Q: An asparagine sits on a strand of the target, a PqqD family protein from Dorea, beside a helical patch. How does a nanobody meet this site?
Target: MKRSKSYVLRSLGDEWFLIPRGEKAEEIKGVLNLSETAAFIYNHIEETEDAEALENLLEREYHVTDEEKKGMRADIQEVLQFFYDYGMIEEMR
Starting nanobody: QVQLQESGGGLVQAGDSLRLSCTTSGSIDSIKAMGWFRQAPGEEREFGASISRDGSTNYADSVKGRFTISRDNAKNTVYLQMNSLKAEDTAVYYCAAWVELSSRLLNYITYWGQGTQVTVSS

Here is the predicted structure of the unmutated complex.
């Protein structure tokens, strides 16, 4: 999976944003507000193969509670699909 | 997705009133709030006013008491009534929609329209 060069990830205070640039900015007049977890996913997408690998990476980097684990892989898969559908990433498996 | 179409801008004199309109189409059920931003020449875009799905409103201090945001759900339209206009209200006014996402990890998308020019002569 690869990040699209048509977007830039920026932080402002404690908030994260994915911002279209270039020709994509003319197509999409909008900015995505992400959780810190989703920003982490976006930043590590090229180093991982799938939602399971991303989940394992999150668990190593953060102290994930049993409650937070529920549905986490499904949430990651949903985010990856969203990124793909909006052209924020390329090649989804 | 949500499409926004602004209208109602123009050239007016200080003290005049003007009403801006913003019509939405597309996936409008996911809109949690709508509002207006403005950008004066050489300045950053700034918040003006918003109206939430439940009817709650919020205004920047610079426009409180002079601007009123309202909504007509039957027409999928949000209005900005601008009274007692001043030269410093001269700006491009952008309609915005905050679109709720169903993911626990994605918060929202903010969309903007093309903008409508408001020019206030003194």
């Amino acid at each position: 999976m690869k990040r699209s060069k048509s977007y830039v990830l920026r932080s402002l205070g404690d908030e994260w944003f994915l911002i279209p640039r270039g020709e994509k900015a003319e197509e999409i007049k909008g900015v995505l507000n992400l959780s810190e977890t989703a920003a982490f996913i976006y930043n590590h997408i090229e180093e991982t193969e799938d939602a399971e690998a991303l989940e394992n990476l999150l668990e190593r980097e953060y102290h994930v509670t049993d409650e937070e684990k529920k549905g986490m892989r499904a949430d990651i898969q949903e985010v990856l699909q969203f990124f793909y559908d909006y052209g924020m990433i390329e090649e989804m498996r | 997705q949500v499409q926004l179409q602004e209208s109602g801008g123009g050239l007016v004199q200080a003290g005049d009133s003007l009403r801006l309109s913003c019509t939405t189409s597309g996936s409008i059920d996911s809109i949690k709030a709508m509002g207006w931003f403005r950008q004066a020449p050489g300045e950053e875009r700034e918040f003006g006013a918003s109206i939430s799905r439940d009817g709650s409103t919020n205004y920047a201090d610079s426009v409180k008491g002079r601007f009123t945001i309202s909504r007509d759900n039957a027409k999928n339209t949000v209005y900005l009534q601008m009274n007692s206009l001043k030269a410093e209200d001269t700006a491009v006014y952008y309609c915005a929609a905050w679109v709720e996402l169903s993911s626990r990890l994605l918060n929202y998308i903010t969309y903007w329209g093309q903008g409508t020019q408001v020019t206030v002569s003194s």

A: Its CDR3 pairs with the strand around the target's Asn33 and rests against the helices. Numbering is sequential along each chain. All structures and binding effects here are computed and would need confirming by experiment.

Q: What does the nanobody mutation Leu105Ser do? The leucine touches the target's Thr37, Asp75 and Val79, and its backbone hydrogen-bonds to Ser35.

A: This variant is predicted to bind much more weakly, and its placement is uncertain. Serine is probably too small and polar to fill the leucine's space.

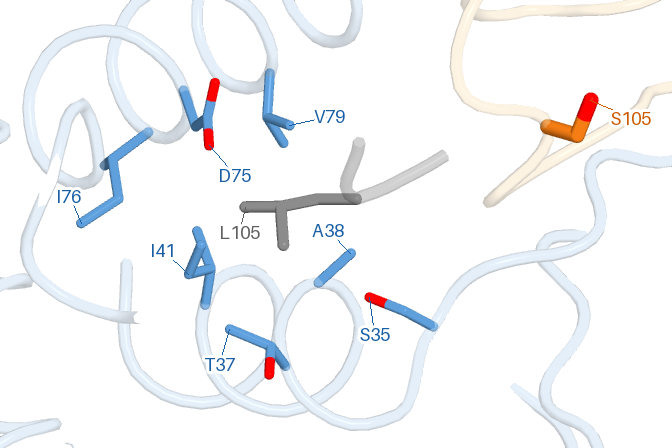
Leu105Ser laid onto the parent's pose near target Thr37, Asp75 and Val79, with the old side chain gray, the new orange and target residues blue. Dashes in these pictures mark polar contacts in a single prediction; the text goes by what most predictions agree on, which may be fewer bonds.

Q: And Tyr111Asn? The tyrosine grazes the target's Lys29, Gly30 and Tyr86.

A: Predicted binding is about the same. Asparagine only brushes Lys29, and the nanobody's Trp112 loses some packing, so the ring seems dispensable here.

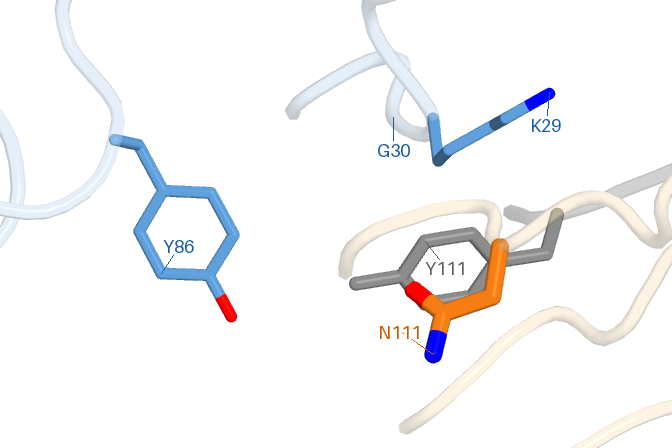
Tyr111Asn with target Lys29, Gly30 and Tyr86.

Q: Ile109 lies against the target's Gly30, Leu32, Phe82 and Tyr86. What about Ile109Met?

A: It is predicted to bind more tightly and becomes the parent sequence. Methionine trades Phe82 for Val31, while the nanobody's Tyr111 gains a hydrogen bond to Tyr86. A flexible, unbranched chain may fit better between strand and helix.

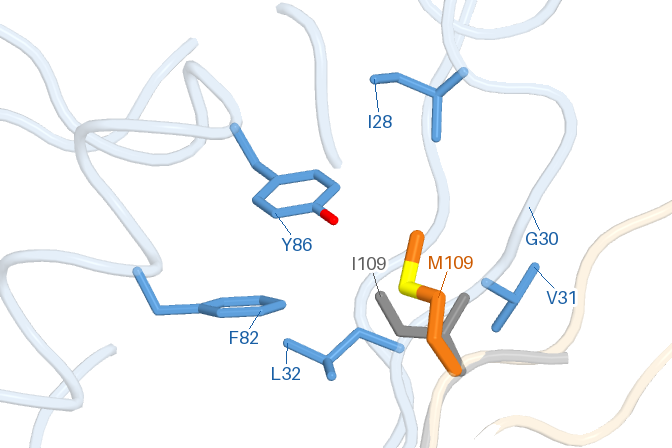
Ile109Met with target Gly30, Val31, Leu32, Phe82 and Tyr86.

Q: How does Ser103Pro fare, where the serine skims the target's Glu78 and Val79?

A: The prediction is much weaker binding. Proline meets Glu78 and Phe82, but the Met109 contact with Val31 and the Tyr111 bond to Tyr86 disappear. Its rigid backbone may distort the loop.

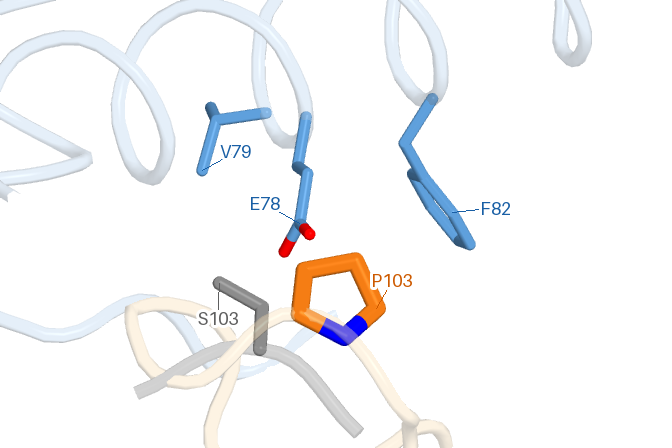
Ser103Pro with target Glu78, Val79 and Phe82.

Q: What of Ser52Thr, in CDR2, where the serine makes no lasting target contact?

A: Predicted binding hardly changes. Threonine also stays clear of the target.

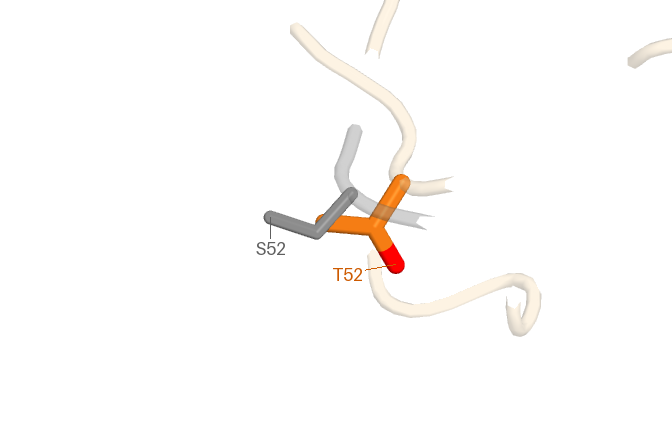
Ser52Thr, with no target residue close enough to draw.

Q: Thr110 pairs its backbone with the target's Val31. What happens with Thr110Leu?

A: This variant is predicted to bind much more tightly and replaces the parent sequence. Leucine keeps the pairing and adds side-chain contact with Val31, plausibly burying nonpolar surface. The nanobody's Met109 shifts from Gly30 and Tyr86 to Phe82, and its Asn107 loses a bond to the target's Leu34 backbone.

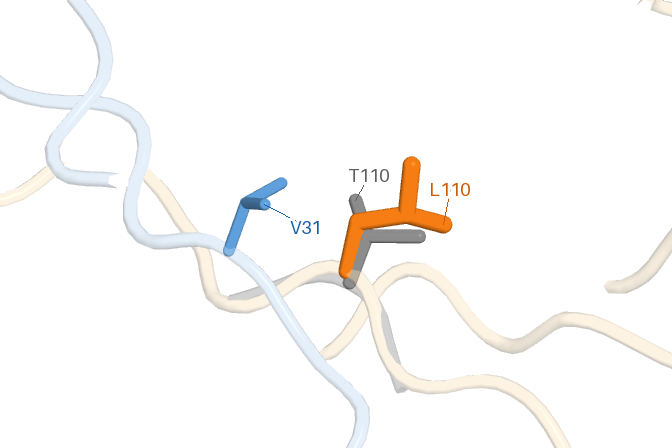
Thr110Leu with target Val31.

Q: Tyr108 rests against the target's Asn33 and pairs with its backbone. What does Tyr108His do?

A: It is predicted to bind more weakly. Histidine keeps both interactions, so the contacts leave this unexplained; its smaller, more polar ring may cover the surface less well.

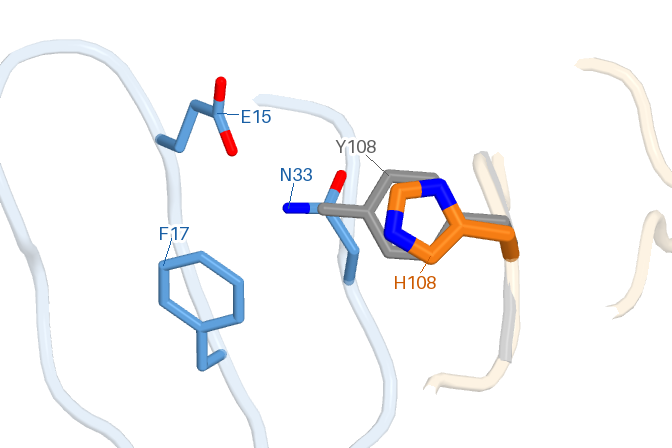
Tyr108His with target Glu15, Phe17 and Asn33.

Q: And Ser52Thr, still away from the target, in the current parent sequence?

A: Again there is no contact and no appreciable predicted change.

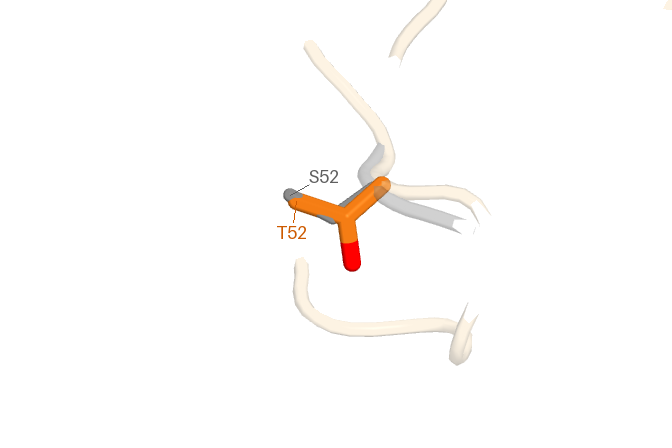
Ser52Thr, with no target residue in drawing range.

Q: How about Tyr108Phe, removing the hydroxyl from the ring beside the target's Asn33?

A: The variant is predicted to bind about as tightly as the parent sequence. Phenylalanine keeps the same contacts, suggesting the hydroxyl adds little.

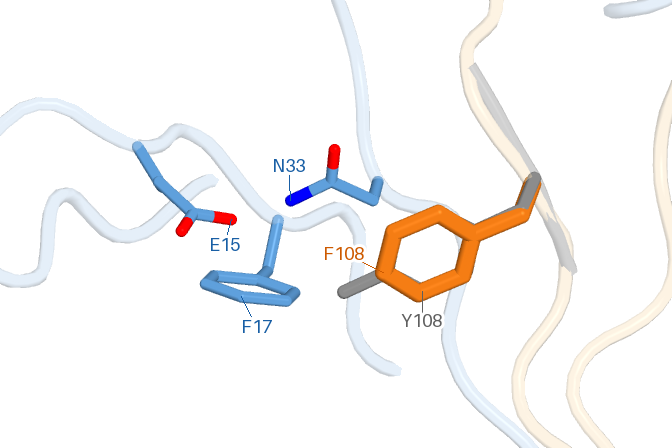
Tyr108Phe with target Glu15, Phe17 and Asn33.

Q: Leu106 nestles among the target's Leu32, Val79 and Phe82. What follows from Leu106Phe?

A: Weaker binding is predicted. The ring additionally reaches Leu34, Ala38 and Phe83, but the nanobody's Met109 leaves Phe82 and its Arg104 loses a bond to the target's Lys70 backbone. The extra bulk may displace the loop.

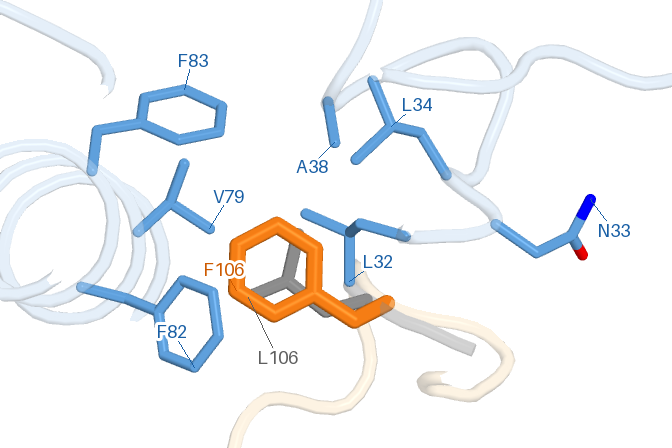
Leu106Phe with target Leu32, Leu34, Ala38, Val79, Phe82 and Phe83.

Q: What about Ser103Asn, at the serine lightly touching the target's Glu78 and Val79?

A: Predicted binding stays level, so the serine remains. Asparagine hydrogen-bonds to Glu78 and the Asp75 backbone, but such bonds may merely replace those with water.

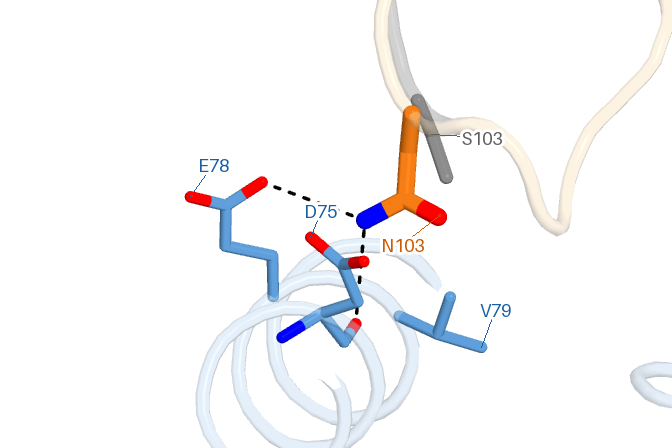
Ser103Asn with target Asp75, Glu78 and Val79.

Q: And Tyr108Asn, replacing the ring against the target's Asn33 with an amide?

A: It is predicted to bind much more weakly. Backbone pairing survives, but packing against Asn33 goes, and the nanobody's Met109 leaves Phe82. The ring's broad face seems to matter.

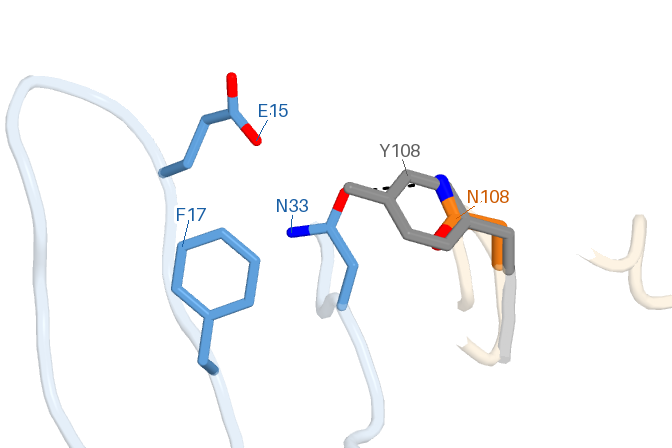
Tyr108Asn with target Glu15, Phe17 and Asn33.

Q: Asn107 touches the target's Asn33, with backbone pairing and a further hydrogen bond. What does Asn107Leu do?

A: Predicted binding is far weaker, with no reliable placement. Leucine is similar in size, but its side chain cannot hydrogen-bond, a likely cause.

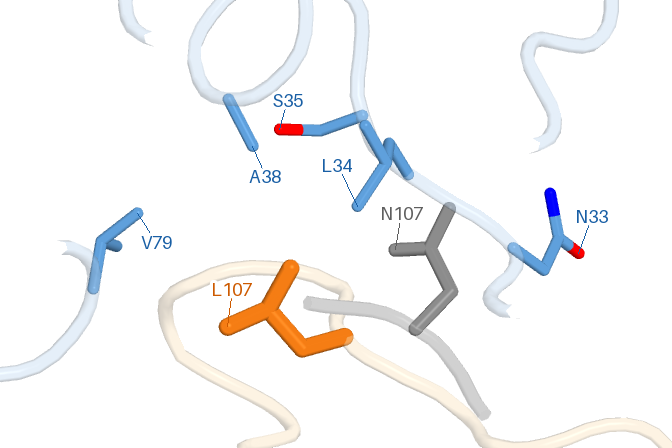
Asn107Leu with target Asn33, Leu34 and Ser35.

Q: What about Tyr108Val, at the tyrosine lying against the target's Asn33?

A: This variant is predicted to bind much more weakly, and how it would sit is unclear. Valine is nonpolar but presumably too short to stand in for the ring.

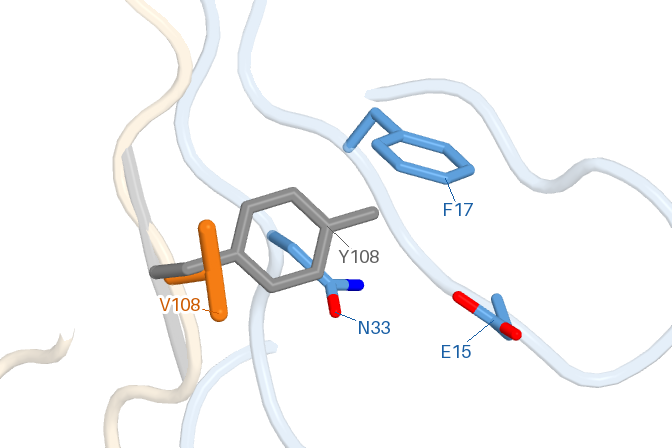
Tyr108Val with target Glu15, Phe17 and Asn33.

Q: How does Asn107Thr fare, at the asparagine bonded to the target's Asn33?

A: It is predicted to bind more weakly. Threonine still hydrogen-bonds to Asn33 but no longer lies snugly against it, so polarity alone appears insufficient.

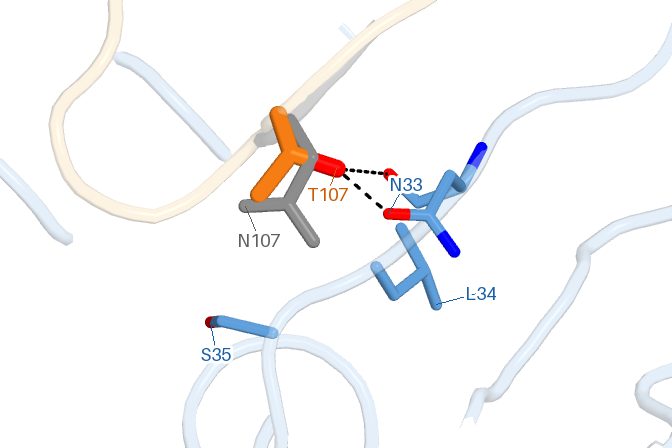
Asn107Thr with target Asn33, Leu34 and Ser35.

Q: Leu110 covers the target's Val31 and pairs with its backbone. What happens with Leu110Ser?

A: Much weaker binding is predicted. Serine keeps the pairing and adds a bond to the Val31 backbone, but the packing is lost, and the nanobody's Met109 leaves Phe82. As with threonine, a small polar side chain seems to cover Val31 poorly.

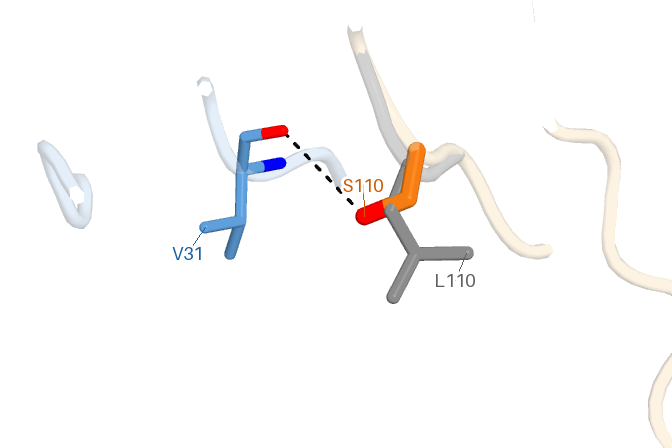
Leu110Ser with target Val31.

Q: Which design comes out best?

A: Ile109Met + Thr110Leu, which is predicted to bind much more tightly than the starting nanobody, with a confidently modelled interface.
Final nanobody: QVQLQESGGGLVQAGDSLRLSCTTSGSIDSIKAMGWFRQAPGEEREFGASISRDGSTNYADSVKGRFTISRDNAKNTVYLQMNSLKAEDTAVYYCAAWVELSSRLLNYMLYWGQGTQVTVSS

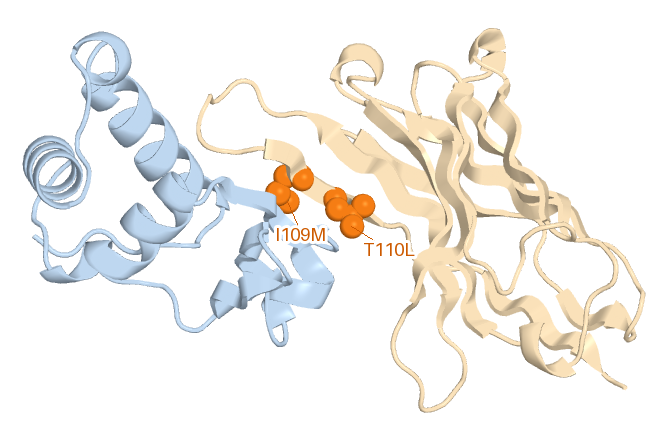
The final complex, with the target pale blue, the nanobody pale orange and the changed side chains as orange spheres.

Q: What does this target want from a binder?

A: The predictions favor a CDR3 that pairs with the target's backbone at Val31, Asn33 and Ser35 while covering the nonpolar surface nearby. In the nanobody, that means leucine at 105 and 106 against Val79 and its neighbors, asparagine at 107 and tyrosine or phenylalanine at 108 against Asn33, methionine at 109 beside Leu32 and Phe82, and leucine at 110 over Val31. The nanobody's Arg104 salt bridge to Asp75 and Trp112 pairing with Lys29 flank this stretch, though neither residue is varied.

The predictions disfavor small polar side chains at 105 and 110, smaller ones at 108, leucine or threonine at 107, phenylalanine's bulk at 106 and proline at 103.